# Substitutions in an antibody Fv against a prolamin-like domain-containing protein

Target, a prolamin-like domain-containing protein (residues cited without a prefix): MERKQIKAMFFILTMIMALVCHHQSEAISFVGRLKCVLDIRSVEGCVDAIKKATKGDSRGLDKQCCDAISGLTNDCLPIIFSGGPAIGLLVKAACTHKFDDVN

Starting Fv (heavy chain H: and light chain L:, each numbered sequentially): VH: QVQLVQSGAEVKKTGSSVKVSCKASGYDFDLYFMHWVRQAPGQALEWMGHFLIFFGLIKYNDKFKGRVTLTVDRSMSTAYMELSSLRSEDTAMYYCKTSFHVEEYWGQGTMVTVSS VL: DIVMTQSPDSLAVSLGERATINCKSSQSLYDKNEKKDLLTWYQQKPGQPPKLLIYWGPYRASGVPDRFSGSGSGTDFTLTISSLQAEDVAVYYCQNSGLNSKTFGQGTKVEIK

Backbone model:
């Protein structure tokens, strides 16, 4: 292996490592966002309940769906709720109204 | 700017009913809670109930169960509180309050005086 | 219902001195989902509706001067006015600000000594 080929190989490897680190950072953000969606999709009927709730119909929000919704972080709200994060806060409030006997 | 304008003062007899209105402007009425709070002269504030307007969900303070009815007219951006079977101890200032998250705004109050 | 108890019922404080108001709830006001105490403080001057001062335990509402601070957690809460001004003469209420029950304390009247 010539010295020029060795230097070129180290340069390429360094560039690949930089791309992998950048891709890992995007993958971590993507996994966090995917977790928001999967937490909701894992609950029977919760996706449909949320679609109706975004339009002002809270009747499909059952206990299990509301437990999942109440656990959503603020970063999850714009991902889950097409009406924006304000609608997400309202849906969380509806869940508390329906299923929180103390407060 | 956000504004809540309540109906004028009322003088009522015991056993009758009163309906106080609260007209909202300057914000999206459907996206906010509407609360009703009263205060008897020289006394503490007392929460009566709230209306989560977007979903049509209503919660009442159990103290008033059966006597308070909260309604809204979305087309007029107006909330109503009706208190039935009035007693002298219902003499108070009645406030509407709108809220969303950490924002809130109060109406000017409606004095209701109940006499026999 | 959650009972909210304030102390003292009235308080006379010299201008520029510290005023301290305590509020105790019969049950914890901590919300596990929001990770915050659902406690609110109001100021009410004669002939006016209440004005929001402090929400969710320690957070000052917009436009509230730095001399107002909230502290405490769970069942025991404190409103502090670090340097009383003439315009701070009012009745102060704590409130359980939960969505399904919203009880107020009996109020604390603050006067200038």
């Amino acid at each position: 292996m010539e010295r020029k080929q060795i230097k070129a190989m180290f340069f390429i490897l360094t560039m690949i490592m930089a791309l992998v680190c950048h891709h890992q950072s995007e993958a971590i953000s993507f996994v966090g966002r995917l977790k928001c969606v999967l937490d909701i999709r894992s609950v029977e009927g919760c996706v449909d309940a949320i679609k109706k709730a975004t339009k002002g119909d809270s009747r499909g929000l059952d206990k299990q769906c509301c437990d999942a919704i109440s656990g959503l972080t603020n970063d999850c709200l714009p991902i889950i709720f097409s009406g924006g994060p304000a609608i997400g806060l309202l849906v969380k409030a509806a869940c508390t109204h329906k299923f929180d006997d103390v407060n | 700017q956000v504004q809540l304008v309540q109906s004028g003062a009322e003088v009522k007899k015991t056993g009758s009913s009163v309906k106080v209105s609260c007209k909202a402007s300057g914000y999206d009425f459907d996206l906010y809670f509407m609360h009703w709070v009263r205060q008897a002269p020289g006394q503490a504030l007392e929460w009566m109930g709230h209306f989560l307007i977007f979903f049509g969900l209503i919660k009442y303070n159990d103290k008033f169960k059966g006597r308070v009815t909260l309604t809204v007219d979305r087309s007029m951006s107006t909330a109503y509180m009706e208190l039935s079977s009035l007693r002298s101890e219902d003499t108070a200032m009645y406030y509407c309050k709108t809220s969303f998250h950490v924002e809130e705004y109060w109406g000017q109050g409606t004095m209701v005086t109940v006499s026999s | 219902d959650i009972v909210m108890t304030q102390s003292p019922d009235s308080l006379a404080v010299s201008l520029g001195e510290r005023a301290t108001i305590n509020c105790k709830s019969s049950q914890s006001l901590y919300d596990k989902n929001e990770k915050k105490d659902l406690l609110t403080w109001y100021q009410q001057k004669p002939g006016q509706p209440p004005k929001l001062l402090i929400y969710w335990g320690p957070y000052r509402a917009s436009g509230v001067p730095d001399r107002f601070s909230g502290s405490g957690s769970g069942t025991d809460f404190t409103l502090t006015i670090s340097s009383l001004q003439a315009e701070d003469v009012a009745v102060y209420y704590c409130q359980n600000s939960g969505l399904n029950s919203k009880t107020f304390g009996q109020g604390t009247k603050v006067e200038i000594k």

Every structure and binding outcome described here is a prediction, with no measurement behind it.

## H:F100V

In the starting design, H:Phe100 of CDR-H3 lies against the target's Ala86, Leu89 and Leu90. Replacing it with valine is computed to be strongly unfavorable. Valine makes no lasting contact, and neighboring H:His101 loses Leu89, although H:His50 and L:Leu99 gain contacts with His97. The short side chain probably cannot reach this hydrophobic stretch of helix. The starting design remains the running best.

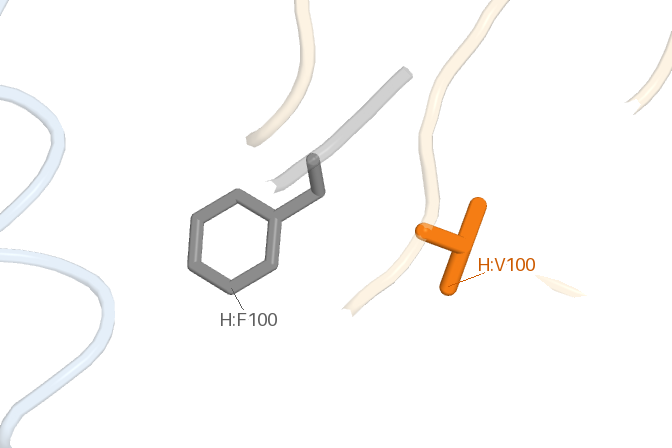
H:F100V, with the earlier binder overlaid on the new pose, the old side chain gray and the new one orange; target residues, blue in other close-ups, are too distant to appear. Throughout, dashed lines are the polar contacts of just the one model drawn; the text follows the consensus of the predictions, so the two can differ.

## H:L52I

H:Leu52 in CDR-H2 contacts Ala93 and Ala94. Its isomer isoleucine is expected to enhance affinity, and this design becomes the running best. H:Ile52 meets His97 instead, H:His50 gains a hydrogen bond to that histidine, and H:Leu57 reaches Lys98. At Leu90, H:Phe33 gains contact as H:Leu31 loosens. Moving the branch point nearer the backbone may let the loop settle more closely around His97.

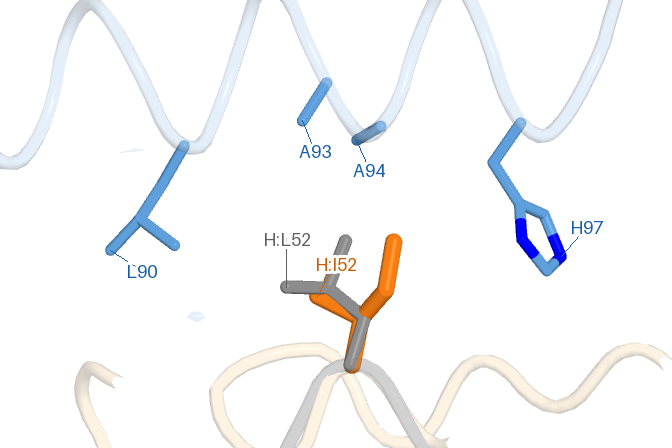
H:L52I with target residues Leu90, Ala93, Ala94 and His97.

## H:L31Y

Tyrosine replaces H:Leu31 of CDR-H1, which now only grazes Ile87 and Leu90. Predicted affinity is essentially unchanged, and the substitution is not kept. The larger ring rests against both residues, so added contact at this position does not necessarily bring a benefit.

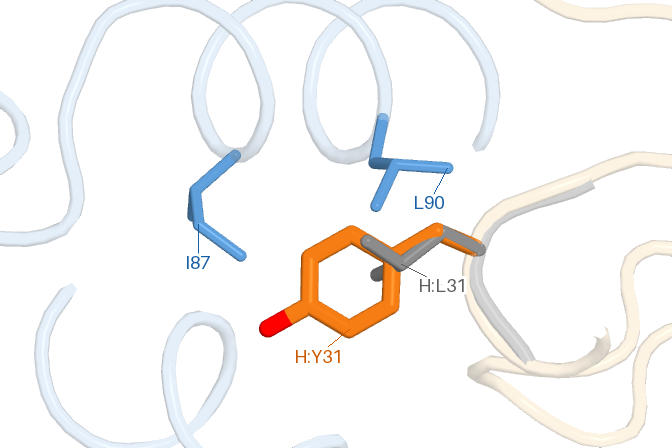
H:L31Y beside target residues Ile87 and Leu90.

## H:F55V/H:L57V/L:L99S

This design shortens three hydrophobic side chains. In CDR-H2, H:Phe55 sits among Ala53, Gly56, Ser58, Leu90, Val91 and Ala94, and H:Leu57 meets Ala94, His97 and Lys98. In CDR-L3, L:Leu99 contacts Ala93, Thr96 and His97 and shares a backbone hydrogen bond with Asn103. The combination is expected to reduce affinity sharply. The Fv can no longer be placed reliably on the target, plausibly because so much nonpolar surface is removed, but no single substitution can be blamed.

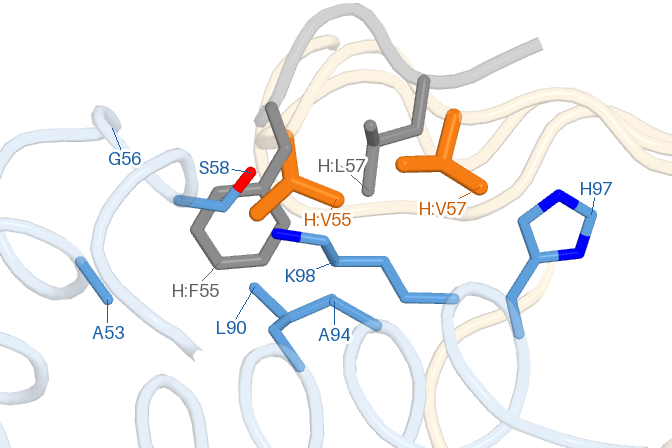
H:F55V/H:L57V with target residues Ala53, Gly56, Ser58, Leu90, Ala94, His97 and Lys98.

## L:K36V

L:Lys36 in CDR-L1 has no persistent partner on the target. Changing it to valine is computed to be neutral, and the running best stands. Valine also stays out of the interface, which likely explains why removing the charge matters little.

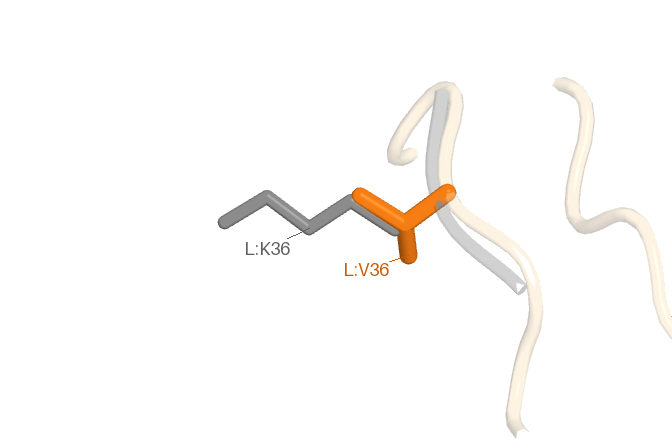
L:K36V, with no target residue near enough to show.

## H:L31D/L:E34D/L:A61D

Aspartate replaces H:Leu31, which brushes Ile87 and Leu90, L:Glu34 of CDR-L1, which forms a salt bridge with Lys92, and L:Ala61 of CDR-L2, which does not engage the target. Affinity is expected to stay about level, and none of these is carried forward. L:Asp34 preserves the salt bridge, H:Asp31 skims Leu90 and L:Asp61 remains uninvolved, while H:Phe54 loses Lys55. Lys92 appears to accept an acidic partner of either length.

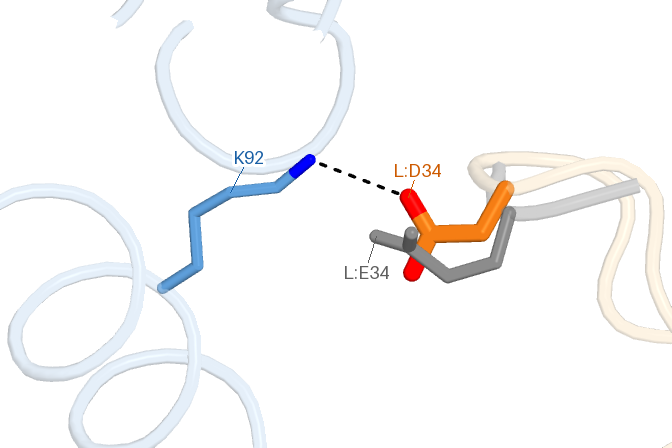
L:E34D with target residue Lys92.

## H:L57S/H:K59L/L:N100Y

All three original residues touch His97. H:Leu57 also contacts Ala94 and Lys98, while L:Asn100 of CDR-L3 hydrogen-bonds to the backbone of Thr96, Asp100 and Asn103. Together the substitutions are computed to be highly unfavorable, and no dependable binding mode emerges. Disrupting both the packing and the hydrogen bonds around His97 is a likely cause, though the individual effects cannot be separated.

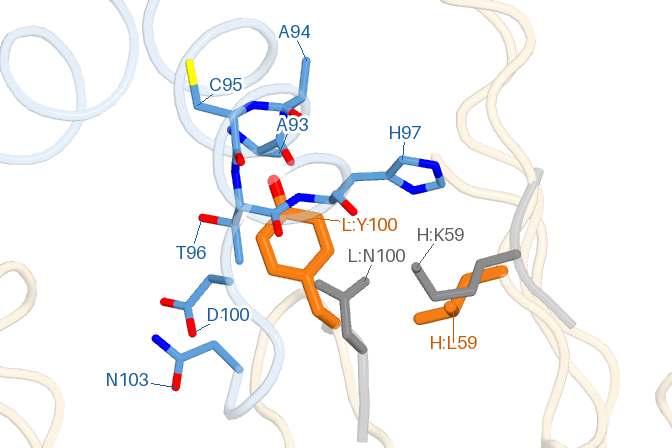
L:N100Y/H:K59L overlaid on the earlier design's pose, with target residues including Thr96, His97, Asp100 and Asn103.

## H:F54M

The ring of H:Phe54 in CDR-H2 spans two target segments, touching Thr54, Lys55 and Gly56 in one and Ile87 and Leu90 in the other. Methionine here is expected to reduce affinity greatly. It retains only Gly56 and Ile87, although H:Leu31 closes on Leu90. A narrow, flexible chain apparently covers this surface less well than the ring, and the nearby gain does not make up for it.

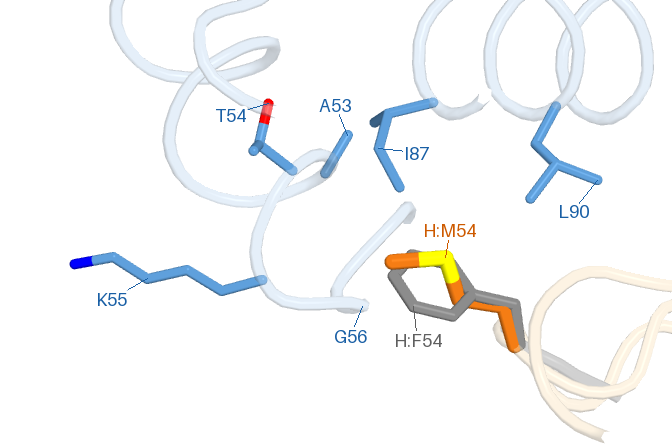
H:F54M with target residues Ala53, Thr54, Lys55, Gly56, Ile87 and Leu90.

## H:I52L/H:F54L/H:H101G

This design reverts H:Ile52, a partner of His97, puts leucine in place of the H:Phe54 ring, and removes the H:His101 side chain from Leu89. The result is computed to be strongly unfavorable. H:Leu52 returns to Ala93 and Ala94, H:Leu54 makes only glancing contacts, and H:Gly101 holds none. The contacts that arrived with H:L52I, including the H:His50 hydrogen bond, disappear. Each substitution may contribute to the decline.

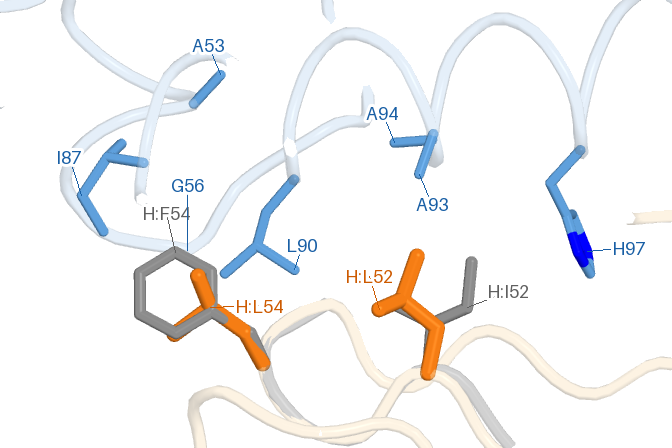
H:F54L/H:I52L with target residues including Gly56, Ile87, Leu90, Ala93, Ala94 and His97.

## H:F55L/H:F100Y/L:L38F

Leucine replaces H:Phe55 in its niche by Ala53, Val91 and Ala94. H:Phe100, against Ala86, Leu89 and Leu90, gains a hydroxyl, and L:Leu38 of CDR-L1, against Asn103, becomes phenylalanine. These changes are expected to reduce affinity by a wide margin. The modelled complex is too uncertain for its contacts to be read. Altering both phenylalanines may spoil the hydrophobic fit, but the added bulk of L:Phe38 could also be responsible.

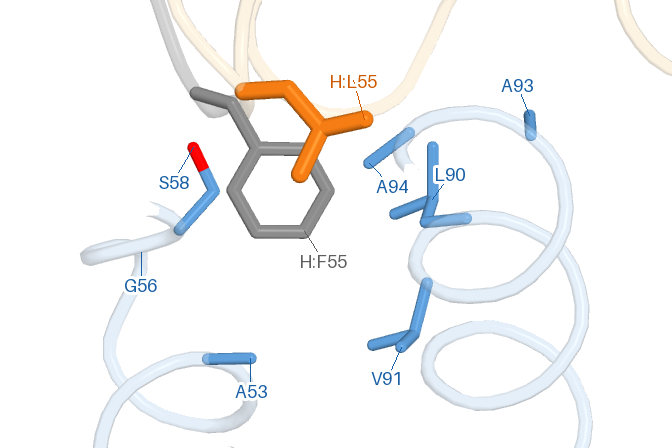
H:F55L overlaid on the earlier design's pose, with target residues including Ala53, Gly56, Leu90, Val91 and Ala94.

## H:F54L

Leucine now replaces H:Phe54 alone, removing the ring from Thr54, Lys55, Gly56, Ile87 and Leu90. The substitution is computed to be very unfavorable. Leucine keeps only Gly56 and Leu90. Farther away, the H:His50 hydrogen bond to His97 breaks, H:Leu57 leaves Lys98, and L:Leu99 leaves His97. In this background, lost coverage at H:54 seems to unsettle other parts of the interface.

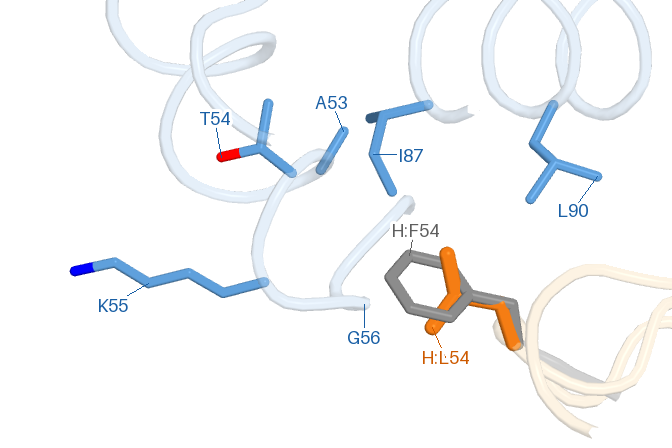
H:F54L with target residues Ala53, Thr54, Lys55, Gly56, Ile87 and Leu90.

## H:F100E

Glutamate takes the place of H:Phe100 opposite Ala86, Leu89 and Leu90. This is expected to reduce affinity. The new side chain finds no stable partner, the salt bridge between L:Glu34 and Lys92 is lost, and L:Asp31 comes close to the like-charged Asp100 of the target. As with valine, leaving the hydrophobic patch uncovered probably carries a cost.

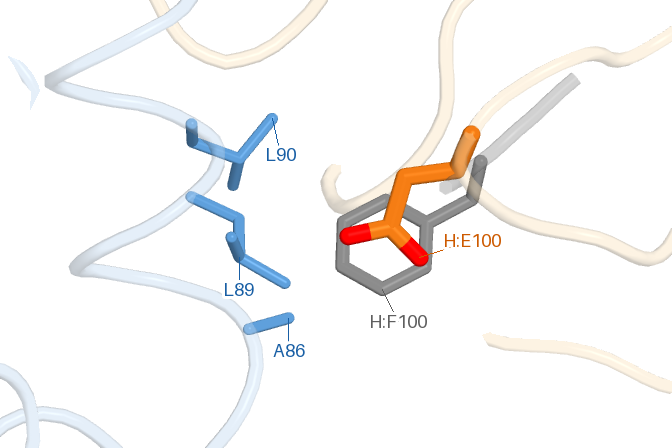
H:F100E with target residues Ala86, Leu89 and Leu90.

## L:S101N

L:Ser101 in CDR-L3 makes only faint contact with Val102 and Asn103. Asparagine at this position is computed to be unfavorable. It does not engage the target, adjacent L:Asn100 loses its Thr96 hydrogen bond and its His97 contact, and H:Leu57 loses Lys98. The small serine may matter mainly because it lets its neighbor sit close to the target.

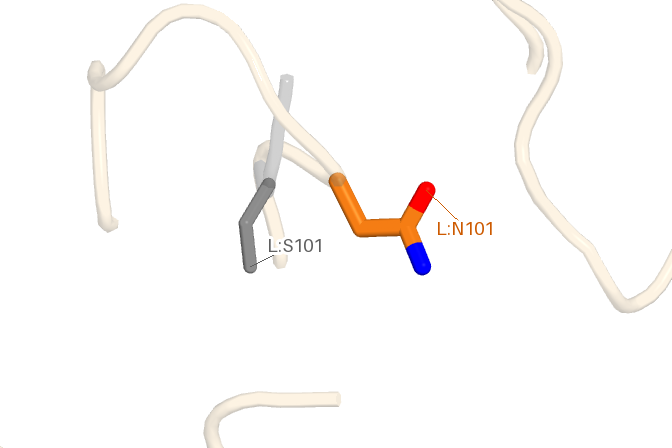
L:S101N, with the earlier binder overlaid on the new pose and no target residue close enough to draw.

## H:L31F/H:F55M/L:N33T

Beforehand, H:Leu31 grazes Ile87 and Leu90, H:Phe55 bridges the Gly56 loop and the helix bearing Val91, and L:Asn33 of CDR-L1 rests on Ser70. The three substitutions are expected to reduce affinity substantially. H:Phe31 settles against Leu90, H:Met55 keeps the ring's partners except Ser58, and L:Thr33 only brushes Ser70 and Lys92. H:Leu57 also loses Lys98, and L:Asn100 loses His97. These modest shifts do not fully explain so large a drop.

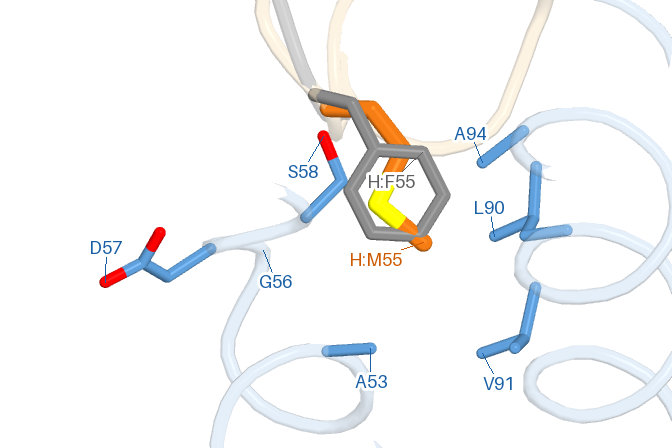
H:F55M with target residues including Ala53, Gly56, Ser58, Leu90, Val91 and Ala94.

## H:F33I/H:F54I/L:G98R

Isoleucine replaces both H:Phe33 of CDR-H1, which contacts Leu90 and Ala93, and H:Phe54, which contacts Thr54 through Gly56, Ile87 and Leu90. Arginine replaces L:Gly98 of CDR-L3, which just reaches Asn103. The combination is computed to be favorable and becomes the running best.

L:Arg98 forms a salt bridge with Asp100 and lies along Val102, whereas both isoleucines touch the target only lightly. H:Leu31 gains Leu90, H:Ile52 gains Ala93, and L:Asn100 adds a hydrogen bond to the His97 backbone. Meanwhile H:Phe100 loses Leu90 and L:Asn100 loses Asn103. The new charge pair may outweigh the lost aromatic packing, or isoleucine may suit H:54 better than leucine or methionine does. The design does not distinguish these explanations.

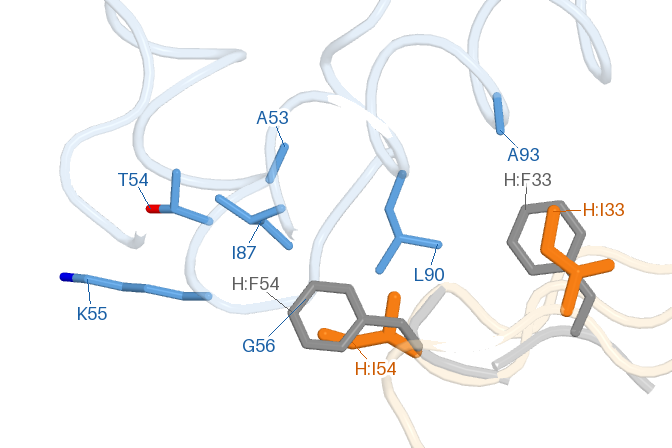
H:F54I/H:F33I with target residues including Thr54, Lys55, Gly56, Ile87, Leu90 and Ala93.

## L:E34Q/L:R98V/L:N100H

In the running best, L:Glu34 pairs with Lys92, L:Arg98 pairs with Asp100, and L:Asn100 hydrogen-bonds to the backbone of Thr96, His97 and Asp100. Replacing all three is expected to reduce affinity steeply. Both salt bridges vanish, and L:His100 engages only Asp100. His97 also loses its packing against H:His50 and a backbone hydrogen bond from H:Lys59. The light chain's polar interactions thus appear important as a group.

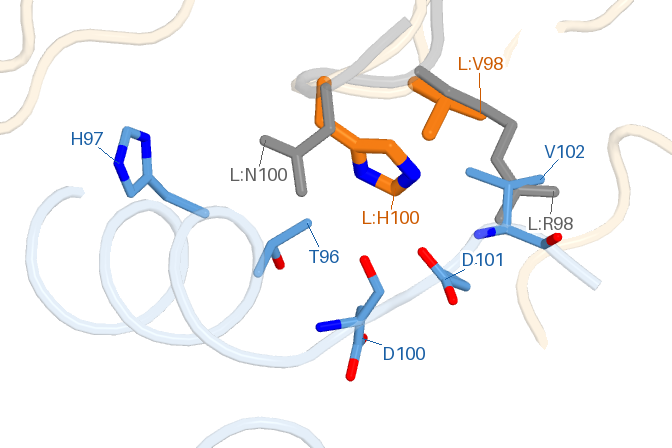
L:N100H/L:R98V with target residues Thr96, His97, Asp100, Asp101 and Val102.

## H:I58T

H:Ile58 in CDR-H2 has marginal contact with His97. Threonine is computed to make little difference and is not adopted. Its contact is equally faint, suggesting that this side chain contributes little to the interface.

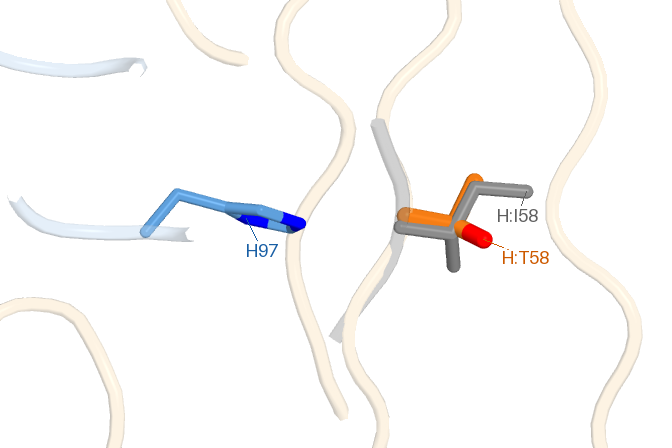
H:I58T beside target residue His97.

## Final design: H:F33I/H:L52I/H:F54I/L:G98R

The best design overall carries these four substitutions, which together are expected to enhance affinity greatly over the starting Fv. Its interface is modelled with confidence.

Final Fv: VH: QVQLVQSGAEVKKTGSSVKVSCKASGYDFDLYIMHWVRQAPGQALEWMGHFIIIFGLIKYNDKFKGRVTLTVDRSMSTAYMELSSLRSEDTAMYYCKTSFHVEEYWGQGTMVTVSS VL: DIVMTQSPDSLAVSLGERATINCKSSQSLYDKNEKKDLLTWYQQKPGQPPKLLIYWGPYRASGVPDRFSGSGSGTDFTLTISSLQAEDVAVYYCQNSRLNSKTFGQGTKVEIK

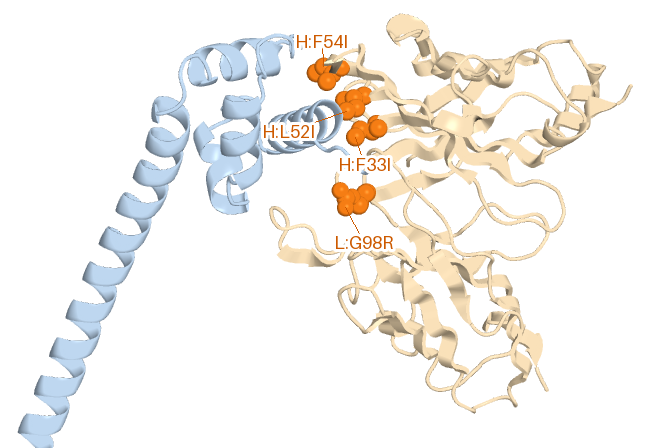
The final complex, with the target pale blue, the binder pale orange and the side chains that differ from the start shown as orange spheres.

## What the predictions favor against this target

The predictions favor hydrophobic coverage of the helical surface from Ala86 to Ala94. Phenylalanine suits H:100, over Ala86 and Leu89, and H:55, between the helix and the Gly56 loop, although the evidence for H:55 comes only from combined substitutions. Around His97, isoleucine is preferred to leucine at H:52, alongside hydrogen bonds from H:His50 and H:Lys59 and nonpolar contact from H:Leu57 and L:Leu99.

On the light chain, the favored design pairs complementary polar groups with the target: an acidic side chain at L:34 for Lys92, arginine at L:98 for Asp100, and asparagine at L:100 for the target backbone, with a small serine beside it at L:101.

The predictions argue against small or acidic side chains at H:100, against stripping several contacts around His97 at once, and against removing the light chain's charge pairs and asparagine together. They also disfavor methionine or leucine at H:54, where isoleucine is supported only in combination with H:F33I/L:G98R. Positions H:31, H:58, L:36 and L:61 appear to tolerate change but offer no computed gain.